# Changing a minibinder against an HD/PDEase domain protein

The target is an HD/PDEase domain-containing protein from Actinomycetota.

Target sequence: MTSSLWPNGEFDLPRIPAGWFLRPDGIDASHSIHGIGHALRVYLHADAIAANLELPPWQREAVRLAAMWHDIGRTDEEVDYYHGAKSAGKVVGMGLHNGLDPMVLETALYAVTHHSGSEPLGEQGSVRTPDPIATLAVFRVLKDADALDRVRLGDLDDRYLRLAPSRARVDVAYELLRQIR

Starting binder: LREVDPNRFFDALEEYYKDVLKYIEENKLSDEETEEAFKDFIRVTVKGLLEAFISDMYPDSEEDERNAI

Folding the sequences together gives this model.
């Protein structure tokens, strides 16, 4: 699907296997409101925001991985402060982390783990990581990218967007929702 | 701090421990690879679930609740 957001044709989208969204009760959530479509839109937001902030390539890789992984551990579509931690656990439980650079992996998993919990604790905890600046940057990019896709829920509110590049993407968020289901 | 049902932590922990065992068996990991898988479980899963449990003890804010959906 081609859009005005990508004037040169198709997105360069990652392959996200449906099997990552198989829930413990056997439900295939890959087509759910937290499924592959959501993950792909968050991936595109996160990569674009990271590029606008001029994050180093390894941090862009971390935010792209985090976007793809951030909801795979969900067991329903309800409020669940644990779903970030469940998703990070599923990454390692399925061996998806094998072969990745340790700093990329740690930074991505921090963002995934904390994205569904207390924001002050997520921000404060970044100071105890090996690279606090990178950890905080990737964390904030993921959360804004995820928040932008609240357009699918009908309640995107740009007052909760943390980064200027994120706030500039509100119109893009609606366009991505139309193009990537 | 608010009271939280600790079984939310323990149930999640048991589920992911079983996932690690399944991963080890299905991929026929060596003893060294198995040790690394359990180190990853401790470093990532146990730590992450504990941090989520602690986060759950704090009062909800509108922003935090939005982040949990």

Every structure and binding verdict here is a prediction from a modelled interface, not a measurement.

## F53Y, N67E and I69V

Which binds more strongly, the F53Y/N67E/I69V candidate or its parent, the best design so far?

Neither; they are predicted to be about equal. In helix 3, E67 trades a hydrogen bond to target E119 for salt bridges with K143 and R162, perhaps offset by repulsion from E119. Terminal V69 still meets target V79, while Y53 in helix 2 loosens contact with target Y82.

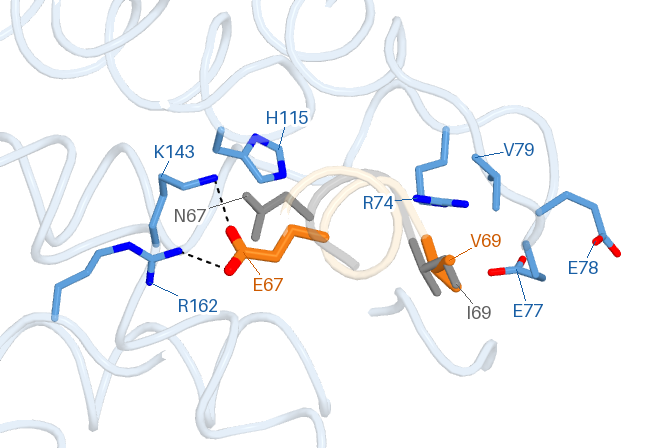
N67E and I69V near target V79, K143 and R162, with old side chains gray, new ones orange and target residues blue. Dashes in these pictures mark polar contacts in a single prediction; the text goes by what most predictions agree on, which may be fewer bonds.

## I69R

Does I69R strengthen, weaken or preserve binding?

It preserves it, by this prediction. Arginine rests against target V79 as isoleucine and valine do, and its backbone hydrogen-bonds to target H34 and R74. This terminal position seems tolerant.

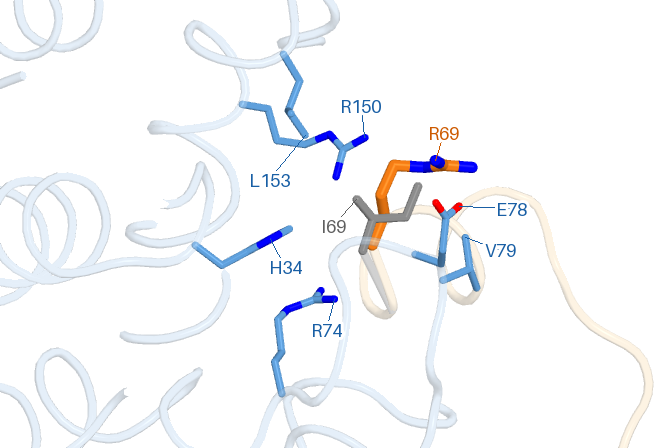
I69R near target H34, R74 and V79.

## P59A

Is binding lost with P59A?

No, predicted binding improves greatly, and this candidate becomes the parent. In the loop between helices 2 and 3, alanine settles against target Y81, where proline has no steady contact; binder D60 gives up that tyrosine. Removing proline's ring may let the loop fit better.

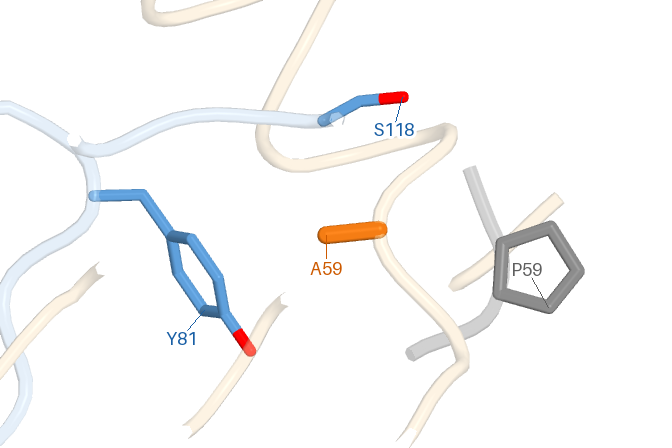
P59A near target Y81 and S118, with the old binder overlaid on the new pose.

## D40S, E65L and N67E

Are D40S, E65L and N67E favourable together?

No, they are predicted to be strongly unfavourable. S40 in helix 2 keeps target V92 and H97, and L65 in helix 3 keeps target V79. E67 again forms salt bridges, but it and binder D64 both lie near the target's acidic E119. Repulsion may contribute, though N67E also appears in a neutral combination, leaving the cause unclear.

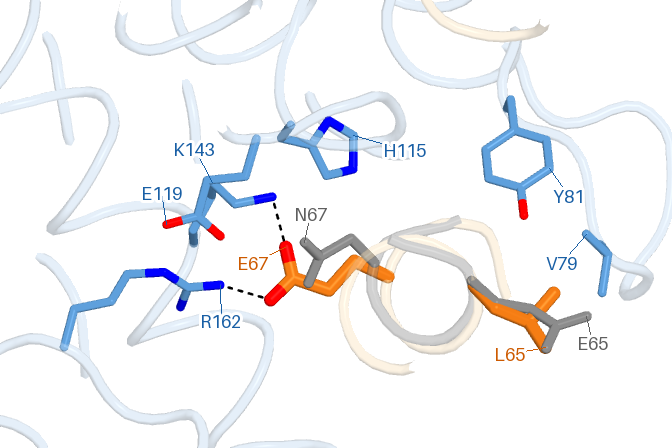
N67E and E65L near target V79, E119, K143 and R162.

## D40F and D56I

How does D40F with D56I rank against the parent?

The parent is predicted to bind far more strongly. Both changes replace helix 2 acids with hydrophobic groups. F40 reaches target L105 and L109 but loses the hydrogen bond to H97, while I56 keeps target Y81 and Y82. Added hydrophobic contact apparently does not compensate for losing the acids.

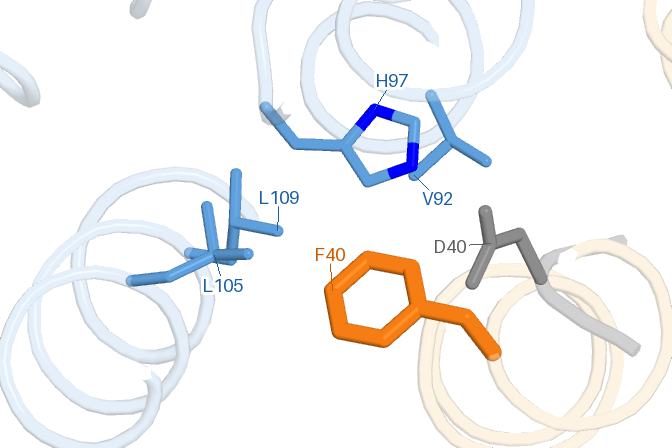
D40F near target V92, H97, L105 and L109.

## R8K, Y16Q and E36K

What is the best estimate for R8K, Y16Q and E36K?

Predicted binding strengthens, and all three carry forward. In helix 1, K8 loses a salt bridge to target D80 but escapes the like charge of K86. Q16 hydrogen-bonds to the target backbone at K90 as well as K86, which may suit its slim amide. K36 in helix 2 grazes target H97 and N98. No single change can be credited.

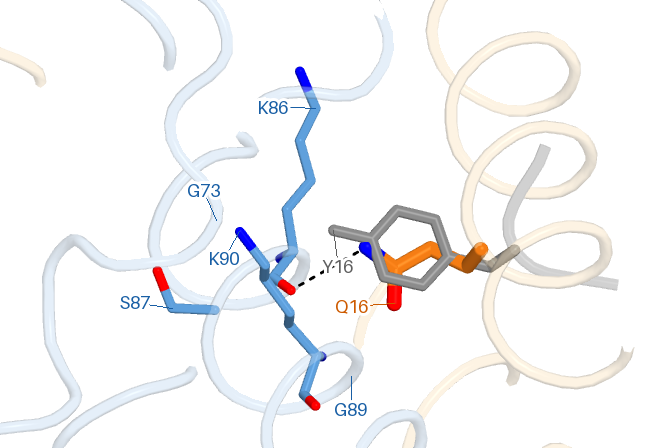
Y16Q near target K86, G89 and K90.

## F9Y and K22G

Do F9Y and K22G cost any binding?

No, it is predicted to hold. These helix 1 positions are peripheral: F9 only brushes target Y82, and Y9, K22 and G22 make no lasting contact.

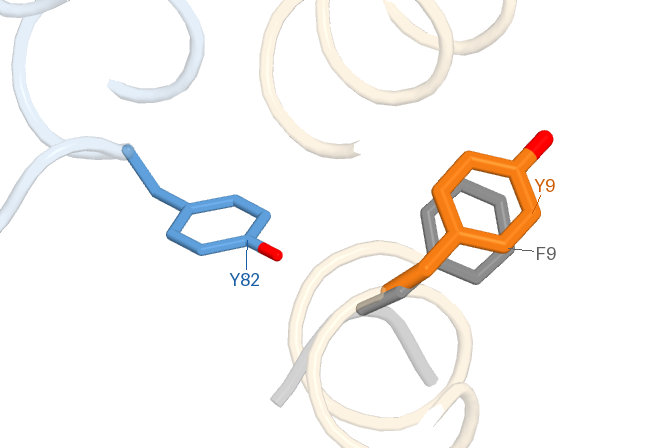
F9Y near target Y82.

## A12M

Would you call A12M favourable?

It is neutral in the prediction. Methionine in helix 1 keeps alanine's contact with target K86 and extends to Y82, without evident benefit from the longer reach.

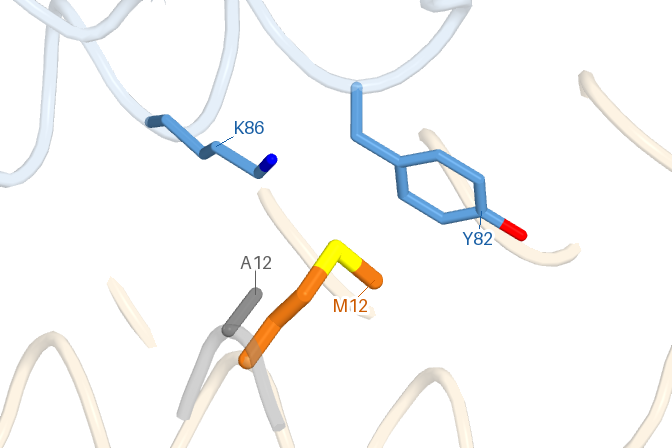
A12M near target Y82 and K86.

## D56A, D64P and R66H

Which is stronger, the parent or a candidate with D56A, D64P and R66H?

The parent, as modelled. A56 loses target Y82. In helix 3, P64 drops a hydrogen bond to the backbone of target E119, and H66 loses arginine's salt bridge and hydrogen bond with target D155. Any of these losses could matter.

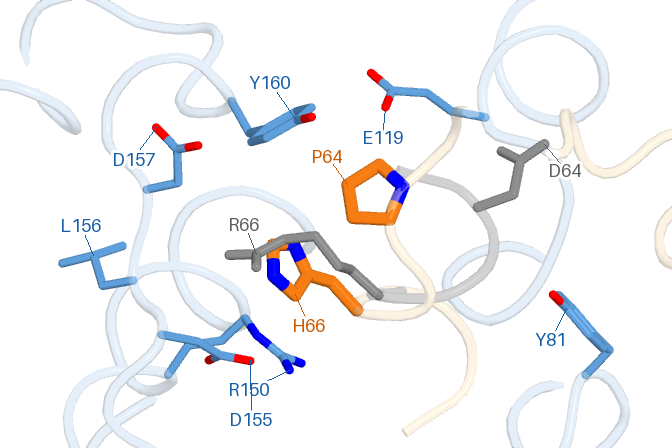
R66H and D64P near target E119, R150, D155 and Y160.

## F38I and S55N

Do F38I and S55N raise, lower or maintain binding?

They are expected to maintain it. Both lie in helix 2, where position 38 has no steady target contact. N55 keeps serine's hydrogen bond to the backbone of target S118 and adds contact with G117 and L121. Binder D64 loses its bond to target E119, possibly cancelling the gain.

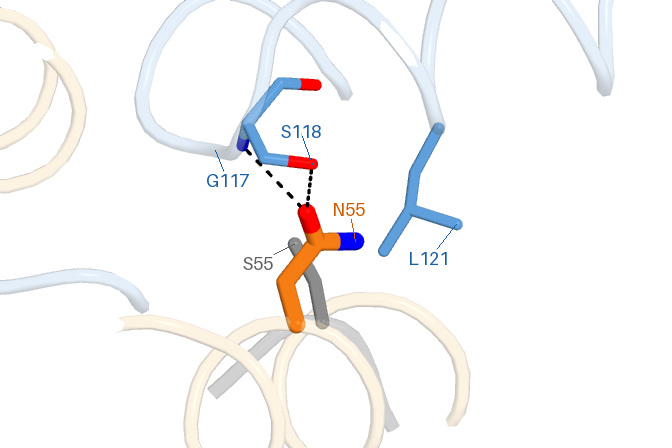
S55N near target G117, S118 and L121.

## E51Q, Y58F and D64K

Is binding lost with E51Q, Y58F and D64K?

Yes, predicted binding declines. In helix 2, Q51 and F58 retain target H114 and L121 respectively. K64 leaves target S118 and the E119 backbone for Y81, making it the likeliest cause, though it is not tested alone.

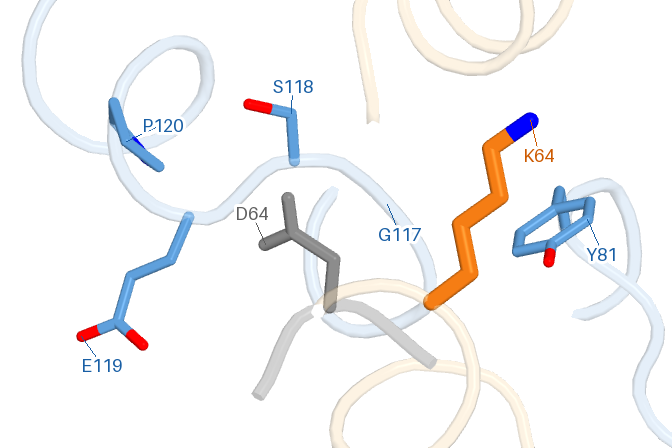
D64K near target Y81, S118 and E119.

## D56K, E63K and E65L

Is combining D56K, E63K and E65L helpful?

No, the prediction is unfavourable. K63 in helix 3 gains a salt bridge to target E119 but faces the like charge of R162, glutamate's former partner. K56 loses target Y82, while L65 keeps target V79. Hydrogen bonds from binder N67 and A68 also disappear, suggesting a poorer fit for helix 3.

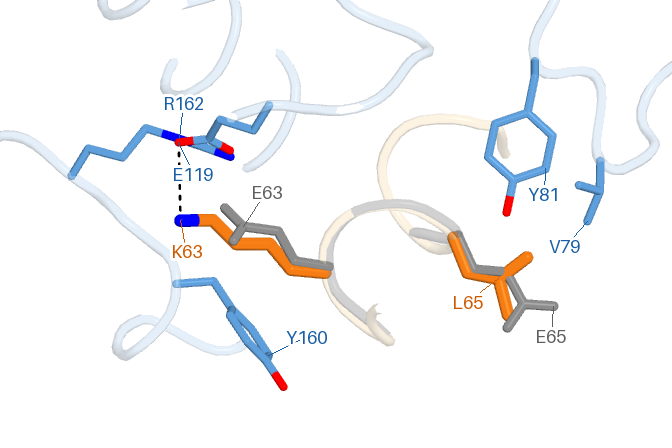
E63K and E65L near target V79, E119 and R162.

## E65P

How does E65P compare with the parent?

The parent has the stronger predicted binding. Proline leaves target V79 and only skims Y81, while binder E63 loses contacts, including target Y160. Proline probably distorts helix 3.

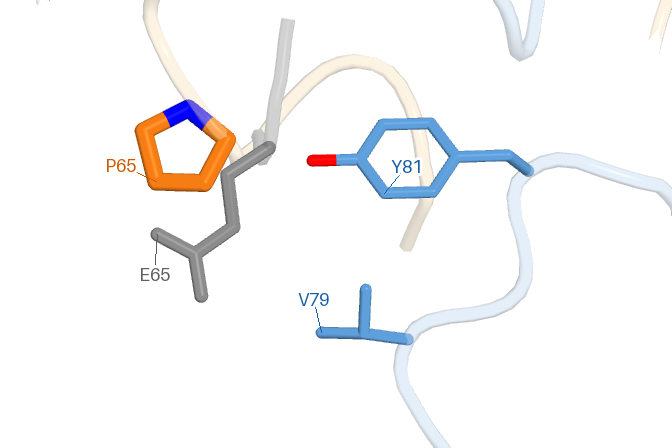
E65P near target V79 and Y81.

## E15L and E63Q

Should E15L with E63Q strengthen, weaken or preserve binding?

Strengthen it, by this prediction, and the candidate becomes the parent. L15 in helix 1 still meets target P24, whose nonpolar ring may prefer leucine. Q63 stays against target E119 and Y160, giving up the R162 salt bridge but also the repulsion from E119. Either change could supply the gain.

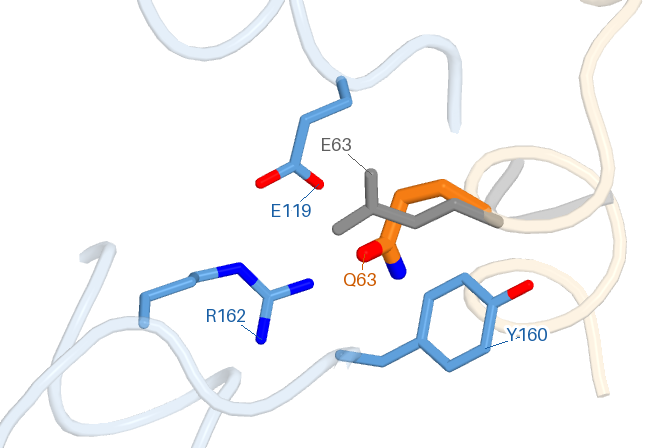
E63Q near target E119, Y160 and R162.

## E62I

Does binding suffer with E62I?

No, it is predicted to be preserved. This helix 3 residue still lies against target Y160, and the hydrogen bond it loses there seems dispensable.

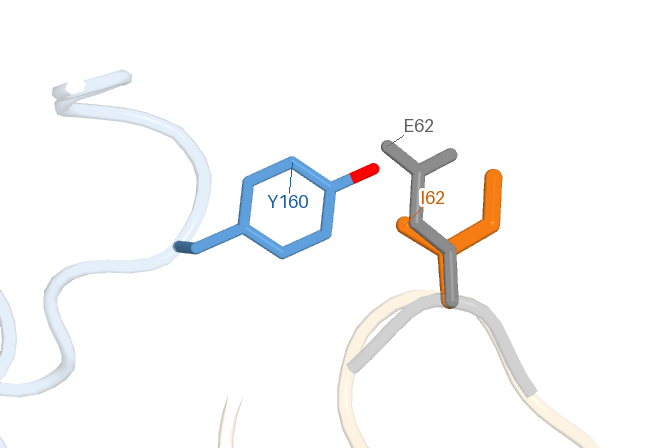
E62I near target Y160.

## D64V and R66K

Could you say whether D64V with R66K is favourable?

It is predicted to be strongly unfavourable. V64 cannot make aspartate's hydrogen bond to the backbone of target E119. K66 keeps target R150 but loses D155 and Y160, so positive charge alone does not appear to reproduce arginine's contacts.

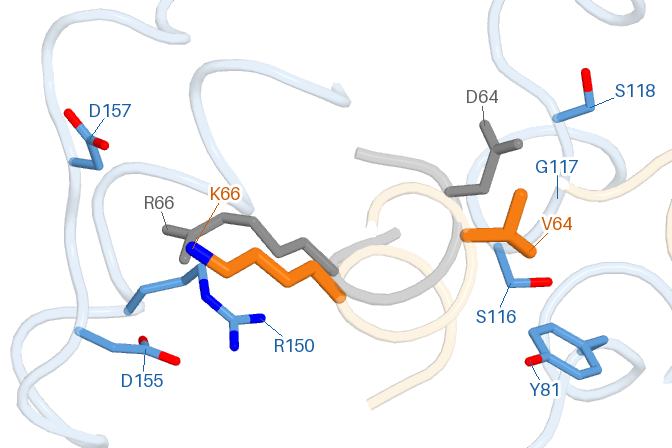
R66K and D64V near target Y81, G117, R150 and D155.

## Q16H and V20M

Which binds better, the parent or the Q16H/V20M candidate?

Neither; they look equivalent as modelled. H16 stays against target K86 and G89 without glutamine's backbone hydrogen bond, suggesting that bond is not essential. Also in helix 1, M20 loses only valine's glancing contact with target G93.

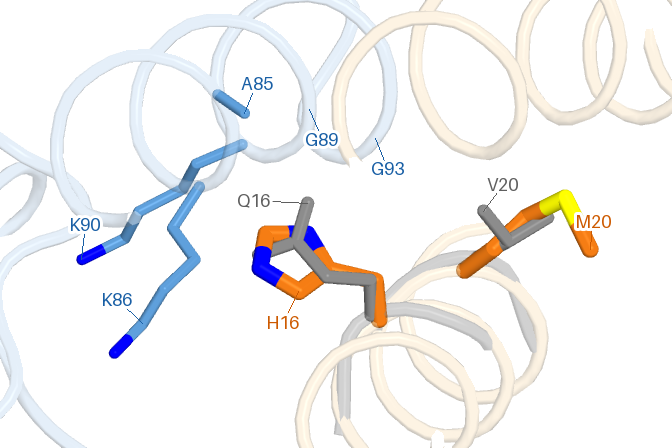
Q16H and V20M near target K86, G89 and G93.

## What does this target want from a binder?

The best design carries R8K, E15L, Y16Q, E36K, P59A and E63Q, and is predicted to bind far better than the start.

Final sequence: LREVDPNKFFDALELQYKDVLKYIEENKLSDEETEKAFKDFIRVTVKGLLEAFISDMYADSEQDERNAI

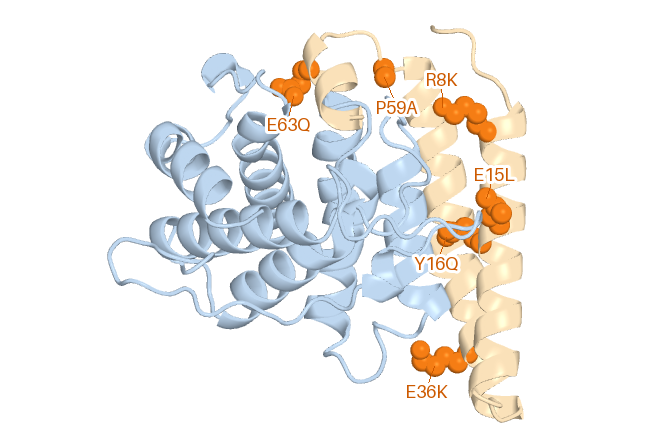
The final complex, with the target pale blue, the binder pale orange and changed side chains as orange spheres.

The predictions favour a binder that gathers around target Y81 and Y82. Alanine at loop position 59 is the only gain traced to a single change, and binder K8, F9, A52, F53 and D56 also meet these rings. Elsewhere, nonpolar V44 sits against target A88, V92 and L109, and L15 against target P24, while D40 and E51 hydrogen-bond to target H97 and H114 respectively.

In helix 3, they favour uncharged Q63 beside target E119, short, polar D64 at that residue's backbone, and R66 reaching target D155 and Y160.

They argue against proline at binder positions 59 and 65, and against replacing D40, D56, D64 or R66, although those four are only changed in combinations. Extra bulk at positions 12 and 69 is tolerated but brings no predicted gain.